# Antibody mutations against a Cupriavidus ABM domain

An aspartate projects from a helix of the target, an ABM domain-containing protein from Cupriavidus, into the antibody's heavy chain. Nearby lie two arginines and a proline-bearing loop.

Target sequence: MIKEIAQITIKPGMDKQFEHGVSQATPLFLRSHGCHGVQLFRSIEQPDQYTLVVDWETVDDHMVLFRESPEFQQWRGLVAETFAAPPHVHHESKVL

Starting Fv: VH: EVTLKESGPALVKPTQTLTLTCTFSGFSLSTSGVSVGWIRQPPGKALEWLANIHYRDYKRYNPSLKNRLTISKDTSKNQVVLTMTNMDPVDTATYYCARIPKGGFDVWGQGTMVTVSS VL: DIQMTQSPSSLSASVGDRVTITCLASEDIAFELAWYQQKPGKAPKLLIYATIRLQSGVPSRFSGSGSGTDYTLTISSLQPEDFATYYCQQYQKLPWTFGGGTKVEIK

Predicted structure:
């Protein structure tokens, strides 16, 4: 079990559109192979910045299967307009 | 150091099947991380993506060529093999294999020129 | 399929010039764009991925920008080794597609 960590910066005035898009995309993630959870966090210090955390069984469930799926295209259709910059994406494992 | 090298025939007759082998070193397709893809470039023309294979054996093909392409790997030999059926003179191109870590092709082979003529 | 249109198809420039190359996608590619340099008889070399991120070993005079459908490669001060053909490529959606190329020549 690993975590996708996506750090996303949003265009001014588009925070509600982005949050709504993530809410609508949650089923798309959850029905994808190996996905076990989706959480969205907003930075307190820099409110235009969000962290999306997605639980995957493996990195490849995210980086290959999901990214090449119709669900990924629907996800990007819901949110890509709101991005101010390319997301920073990496993967972590829980150690404690 | 990561390297990839393409090998196969320089000349193929129309209707024949082309088989190309990509032999690589400095990384493995038996462990987590990367894919290998094939790209071709007709003389003086733009690049065209053909196919990818992932270390977990997930395979992707350009739909315009889907019924003609087969990609496979031999992780023990660090090889990826592309087979393309029913070759035609329009398929004359330089064929490249390349590594795909997360997006884009970060390391390319030198390419092999394949001419299709009678 | 996402069509990638590069402009100009060729340009002439002098050493030290600022050069810009434009890539237009037929639909939103959400920053999932790479730039390659190709010299005659050689394989392409990755310069930039994710629109703005410089590949290791690539000089800082290369930079990328853009969003949505419109993307730009910039060379801030052209060097003799930069005369080559440049390609953009989207990796947002399969099939992955390349631009037609921009040849940068010595003036």
């Amino acid at each position: 079990m690993i975590k996708e960590i996506a750090q996303i910066t949003i265009k001014p005035g588009m925070d509600k559109q982005f949050e709504h898009g993530v809410s609508q995309a949650t089923p798309l993630f959850l029905r994808s192979h190996g996905c076990h959870g989706v959480q969205l966090f907003r930075s307190i210090e820099q409110p235009d910045q969000y962290t999306l955390v997605v639980d995957w069984e493996t990195v490849d469930d995210h980086m290959v299967l999901f990214r090449e799926s119709p669900e990924f295209q629907q996800w990007r259709g819901l949110v890509a307009e709101t991005f101010a910059a390319p997301p920073h994406v990496h993967h972590e494992s829980k150690v404690l | 150091e990561v390297t990839l090298k393409e090998s196969g025939p320089a000349l193929v007759k129309p209707t024949q099947t082309l088989t190309l082998t990509c032999t690589f070193s400095g990384f493995s397709l038996s462990t987590s991380g990367v894919s290998v893809g094939w790209i071709r470039q007709p003389p003086g023309k733009a690049l065209e993506w053909l196919a990818n294979i992932h270390y977990r054996d997930y395979k992707r093909y350009n739909p315009s060529l889907k019924n003609r392409l087969t990609i496979s790997k031999d992780t023990s030999k660090n090889q990826v093999v592309l087979t393309m059926t029913n070759m035609d003179p329009v398929d004359t191109a330089t064929y490249y294999c390349a590594r795909i870590p997360k997006g884009g092709f970060d390391v390319w082979g030198q390419g092999t020129m394949v001419t299709v003529s009678s | 399929d996402i069509q990638m249109t590069q402009s100009p198809s060729s340009l002439s420039a002098s050493v030290g010039d600022r050069v810009t190359i434009t890539c237009l996608a037929s639909e939103d590619i959400a920053f999932e764009l790479a730039w390659y340099q190709q010299k005659p008889g050689k394989a392409p070399k990755l310069l930039i991925y994710a629109t703005i991120r410089l590949q290791s070993g690539v000089p800082s005079r290369f930079s990328g920008s853009g969003s949505g459908t419109d993307y730009t490669l910039t060379i801030s001060s052209l060097q003799p080794e930069d005369f080559a053909t440049y390609y953009c490529q989207q990796y947002q959606k399969l099939p992955w597609t390349f631009g037609g190329g921009t040849k940068v020549e010595i003036k």

Every structure and effect here comes from computational prediction, not measurement. Binder residues carry H: or L: for the heavy or light chain, target residues have no prefix, and numbering is sequential along each chain. Each mutant is built on the reference, the best design so far, and compared with it.

## H:Gly33→Ile / H:Tyr55→Arg

H:Gly33 in CDR-H1 makes no stable contact, while H:Tyr55 in CDR-H2 rests against Asp60 and hydrogen-bonds to it. Would isoleucine and arginine help or hurt?

They are predicted to help, and this mutant becomes the reference. The isoleucine reaches Val59 and the arginine forms a salt bridge with Asp60. Elsewhere, L:Gln92 gains a hydrogen bond to Arg76 and L:Arg53 loses His88. Hydrophobic contact and charge pairing may both contribute.

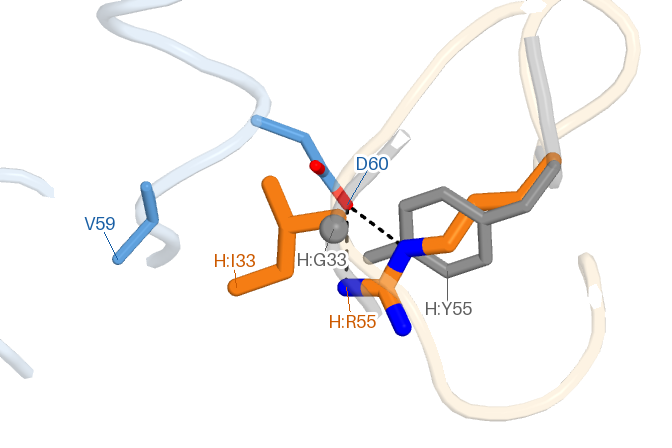
H:Gly33→Ile / H:Tyr55→Arg beside Val59 and Asp60, with old side chains gray, new ones orange and target residues blue. These views use one predicted model apiece and draw its polar contacts as dashes; the text counts only contacts that most of the models share.

## H:Gly104→Lys

H:Gly104 in CDR-H3 has no regular target partner. Is lysine here affinity-enhancing, affinity-reducing or neutral?

It is computed to enhance affinity and is carried forward. The lysine finds no partner either, though L:Arg53 regains its hydrogen bond to His88. The benefit may be indirect, perhaps through loop shape.

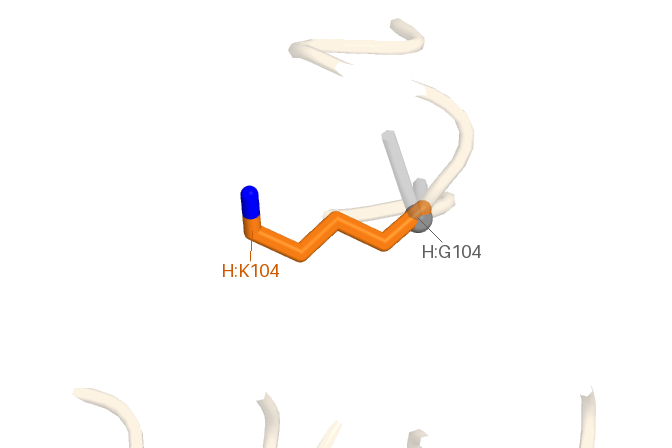
H:Gly104→Lys, with no target residue near enough to show.

## L:Trp96→Pro

L:Trp96 in CDR-L3 only grazes Glu68. Does proline weaken or strengthen binding?

Neither: predicted binding is steady, and the reference stays. The marginal contact disappears, suggesting that it contributes little.

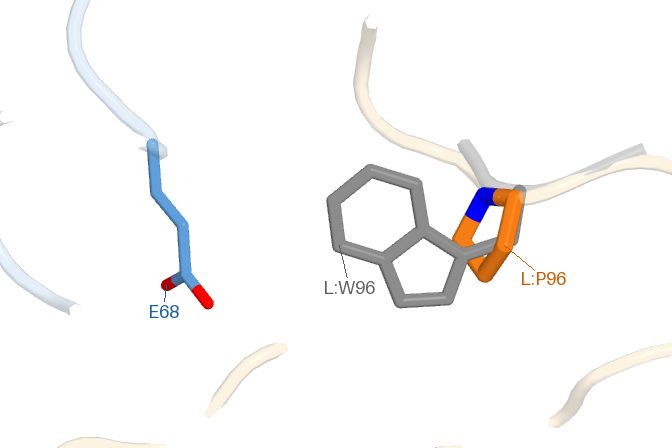
L:Trp96→Pro near Glu68.

## H:Arg55→Thr

Consider threonine in place of H:Arg55, which pairs with Asp60. Does it raise, lower or preserve binding?

It lowers predicted binding and is dropped. Threonine makes no lasting contact, probably because it lacks both the reach and the charge to engage Asp60.

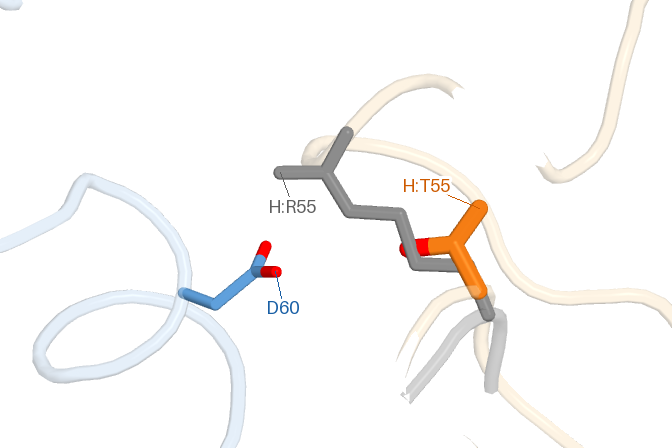
H:Arg55→Thr near Asp60.

## H:Arg55→Tyr / L:Ala30→Glu

H:Arg55 bridges to Asp60, and L:Ala30 in CDR-L1 brushes Arg76 and Ala80. Do tyrosine and glutamate give stronger binding than the reference?

No, modelled binding weakens greatly. Tyrosine trades the Asp60 salt bridge for a hydrogen bond and packing. Glutamate presses against Arg76 and Ala80 and pairs with the arginine, but L:Gln92 loses its bond to Arg76 and L:Phe31 leaves Ala84. The new salt bridge apparently cannot offset these losses, though neither mutation's share is isolated.

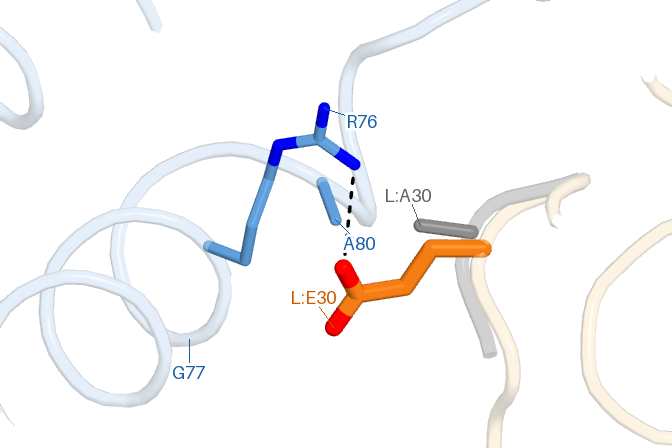
L:Ala30→Glu beside Arg76, Gly77 and Ala80.

## H:Tyr58→Leu / L:Arg53→Tyr

H:Tyr58 in CDR-H2 covers Val64 and Leu65. L:Arg53 in CDR-L2 lies against His88 and hydrogen-bonds to it and to the backbone of Pro86 and Pro87. Is binding lost with these mutations?

Yes, predicted binding declines. Leucine keeps only Val64, and the new tyrosine holds none of the arginine's partners. The lost hydrogen bonds are a likely cause, but reduced packing may add to it.

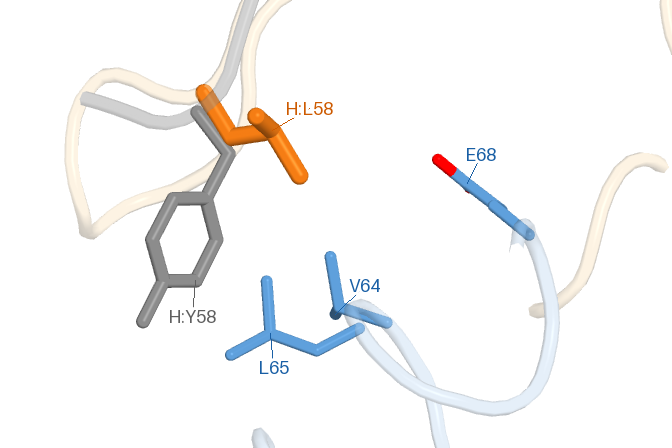
H:Tyr58→Leu with Val64, Leu65 and Glu68.

## L:Leu94→Ser

L:Leu94 in CDR-L3 leans on Glu68. Would serine help or hurt?

Neither, really, in the prediction, so the reference keeps leucine. Serine gives up the contact while L:Gln92 gains a hydrogen bond to Gln73. Either the packing is worth little or the new bond compensates.

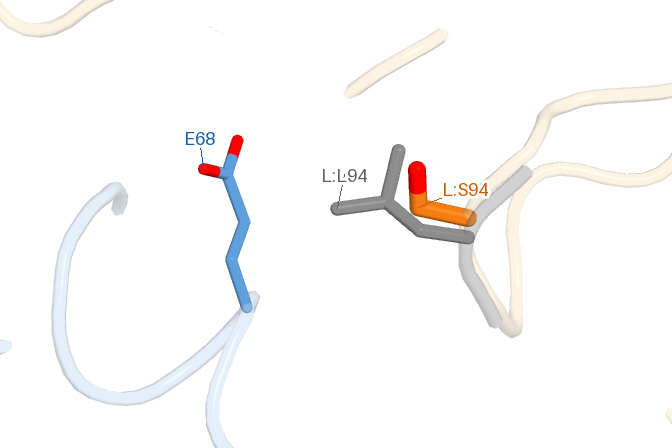
L:Leu94→Ser near Glu68.

## H:Arg56→Asp / L:Tyr91→Glu

H:Arg56 in CDR-H2 sits against Asp60 in a salt bridge, and L:Tyr91 in CDR-L3 makes a backbone hydrogen bond to Arg67. Are two acidic replacements affinity-enhancing, affinity-reducing or neutral?

They are predicted to reduce affinity. The backbone bond survives, but the new aspartate lies close to Asp60, and L:Gln92 loses its bond to Arg76. Repulsion between the aspartates is plausible, although removing the tyrosine ring may also cost something.

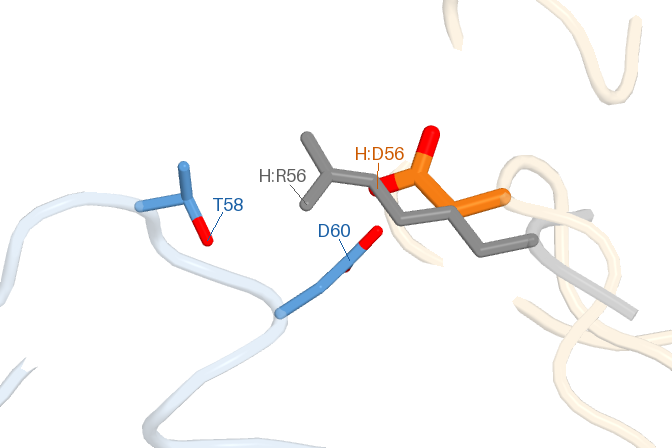
H:Arg56→Asp beside Thr58 and Asp60.

## L:Phe31→Gly

L:Phe31 in CDR-L1 nestles against Phe83, Ala84, Ala85 and Pro86. Does glycine weaken or strengthen binding?

It sharply weakens computed binding. Glycine keeps none of these contacts, and the losses spread: H:Ile33 leaves Val59, L:Ile52 leaves Pro86, and L:Glu32 loses its salt bridge to Arg76. New links from H:Tyr58 to Asp61 and L:Asp28 to Arg76 do not compensate. The ring probably seats the whole antibody against this nonpolar loop.

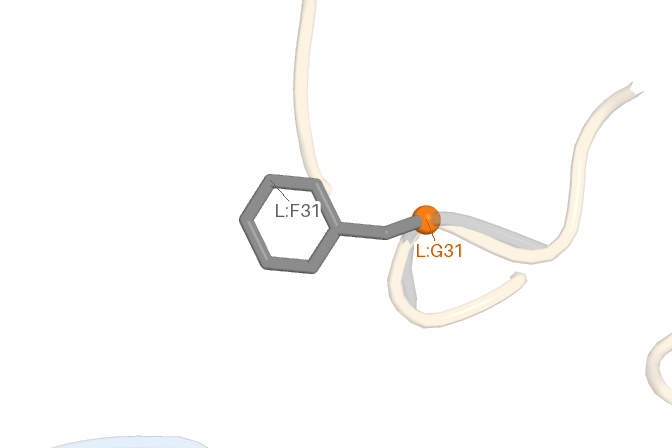
L:Phe31→Gly, with the old binder overlaid on the new pose and no target residue close enough to draw.

## L:Tyr91→Phe / L:Trp96→Leu

Consider replacing L:Tyr91, with its backbone bond to Arg67, and L:Trp96, which skims Glu68. Does this raise, lower or preserve binding?

It lowers modelled binding. Phenylalanine retains the backbone bond, leucine makes no stable contact, and L:Gln92 gains a hydrogen bond to Gln73. These contacts do not explain the decline.

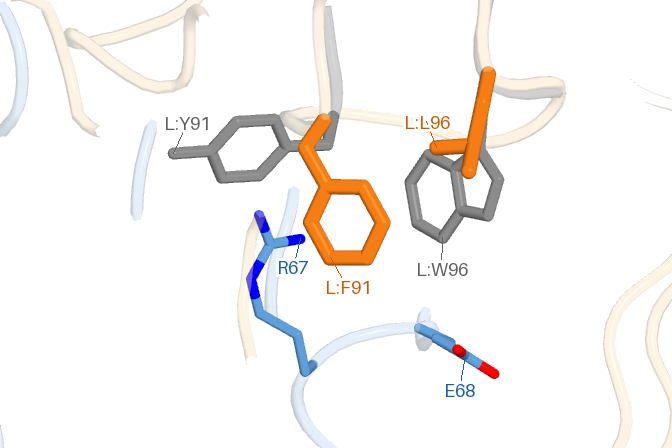
L:Tyr91→Phe / L:Trp96→Leu near Arg67 and Glu68.

## H:Arg56→Lys

H:Arg56 meets Asp60 through both packing and a salt bridge. Does lysine bring stronger binding than the reference?

No, predicted binding roughly matches the reference, which stands. Lysine keeps the packing without the salt bridge, so a long, positive side chain near Asp60 may be enough.

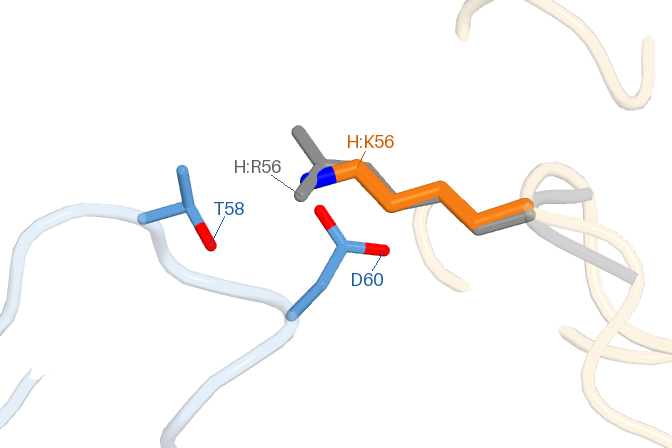
H:Arg56→Lys beside Thr58 and Asp60.

## L:Arg53→Lys

L:Arg53 hydrogen-bonds to His88 and the backbone of Pro86 and Pro87. Is binding lost with lysine?

Yes, binding is expected to decline. Lysine retains the charge but only brushes His88. This position seems to need arginine's branched guanidinium group, which can donate hydrogen bonds across a wider span.

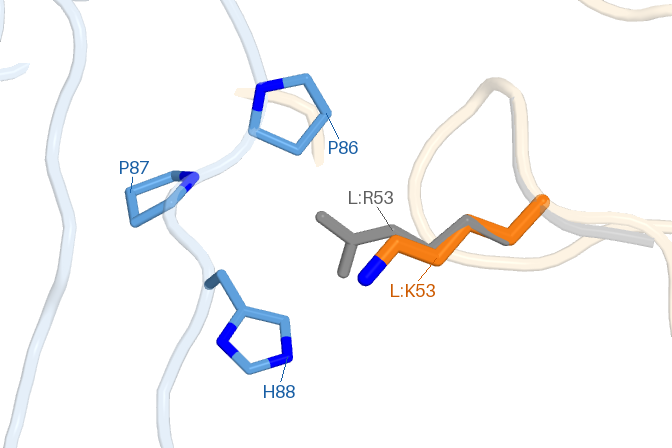
L:Arg53→Lys with Pro86, Pro87 and His88.

## L:Asp28→Leu / L:Lys93→Ile

L:Asp28 in CDR-L1 lightly contacts Ala80 and Glu81, while L:Lys93 in CDR-L3 rests on Gln73. Would two hydrophobic replacements help or hurt?

They hurt predicted binding badly. Leucine still grazes Glu81 and isoleucine still meets Gln73, but L:Gln92 loses a backbone hydrogen bond to Gln73. Such modest changes do not fully account for so large a drop.

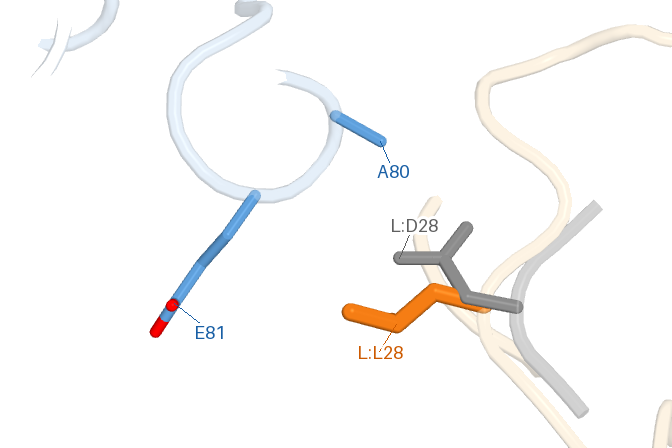
L:Asp28→Leu near Ala80 and Glu81.

## H:Lys102→Asp / L:Lys93→Arg

H:Lys102 in CDR-H3 touches Met63 and Arg67, bringing two positive charges together, and L:Lys93 contacts Gln73. Is this mutant affinity-enhancing, affinity-reducing or neutral?

It enhances predicted affinity and becomes the reference. Aspartate keeps Met63 and forms a salt bridge with Arg67, while the new arginine stays on Gln73. L:Ala50 now reaches Pro86, and L:Gln92 swaps a hydrogen bond from Arg76 to Gln73. Turning repulsion into attraction is a likely explanation, but neither mutation is tested alone.

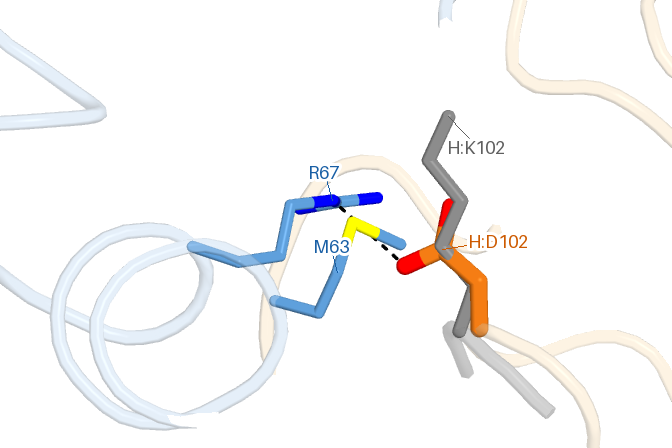
H:Lys102→Asp beside Met63 and Arg67.

## H:Arg55→His / H:Arg60→Val

In CDR-H2, H:Arg55 forms a salt bridge with Asp60, and H:Arg60 lies along Glu68 in another. Do histidine and valine weaken or strengthen binding?

They greatly weaken modelled binding. Histidine manages a hydrogen bond to Asp60, valine scarcely reaches Glu68, and L:Gln92 loses a backbone bond to Arg67. Removing both salt bridges probably loosens the heavy chain's hold on this acidic surface.

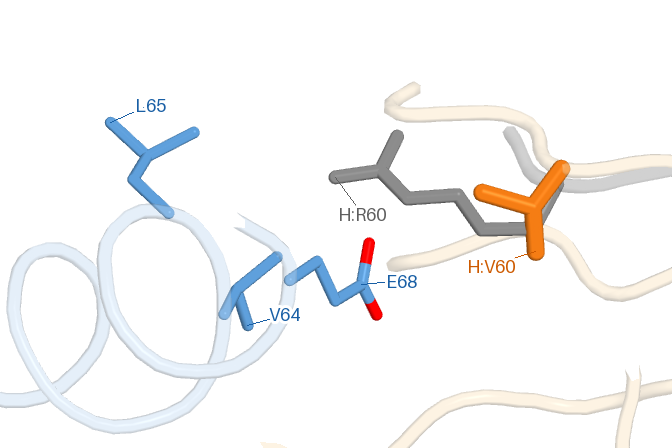
H:Arg60→Val with Val64, Leu65 and Glu68.

## H:Gly33→Ile / H:Tyr55→Arg / H:Lys102→Asp / H:Gly104→Lys / L:Lys93→Arg

The best design carries these mutations. It is predicted to bind far better than the start, and its interface is modelled with confidence.

Final Fv: VH: EVTLKESGPALVKPTQTLTLTCTFSGFSLSTSIVSVGWIRQPPGKALEWLANIHRRDYKRYNPSLKNRLTISKDTSKNQVVLTMTNMDPVDTATYYCARIPDGKFDVWGQGTMVTVSS VL: DIQMTQSPSSLSASVGDRVTITCLASEDIAFELAWYQQKPGKAPKLLIYATIRLQSGVPSRFSGSGSGTDYTLTISSLQPEDFATYYCQQYQRLPWTFGGGTKVEIK

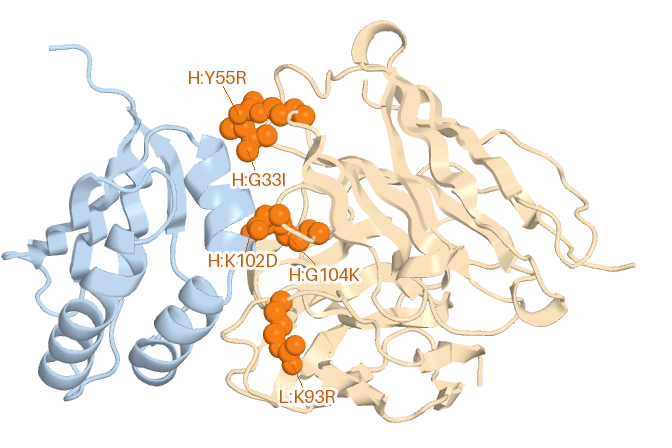
The final complex, with the target pale blue, the binder pale orange and side chains that differ from the start as orange spheres.

## What this target wants

The predictions favor locally matched charges. The target's Asp60 and Glu68 suit arginine at H:55 and H:60, with arginine or lysine at H:56. Its basic residues meet acids in the best design: H:Asp102 pairs with Arg67, and L:Glu32 with both Arg67 and Arg76.

Along the stretch from Phe83 to His88, the predictions favor the aromatic bulk of L:Phe31 and the hydrogen bonds of L:Arg53. H:Ile33 and H:Tyr58 cover nonpolar helix residues, and lysine outranks glycine at H:104 without a direct contact. L:94 tolerates serine and L:96 proline.

The predictions argue against stripping the ring from L:Phe31, replacing L:Arg53 even with lysine, or removing the charge at H:55. Paired mutations also suggest avoiding an acid beside Asp60 and hydrophobic replacements at L:28 and L:93.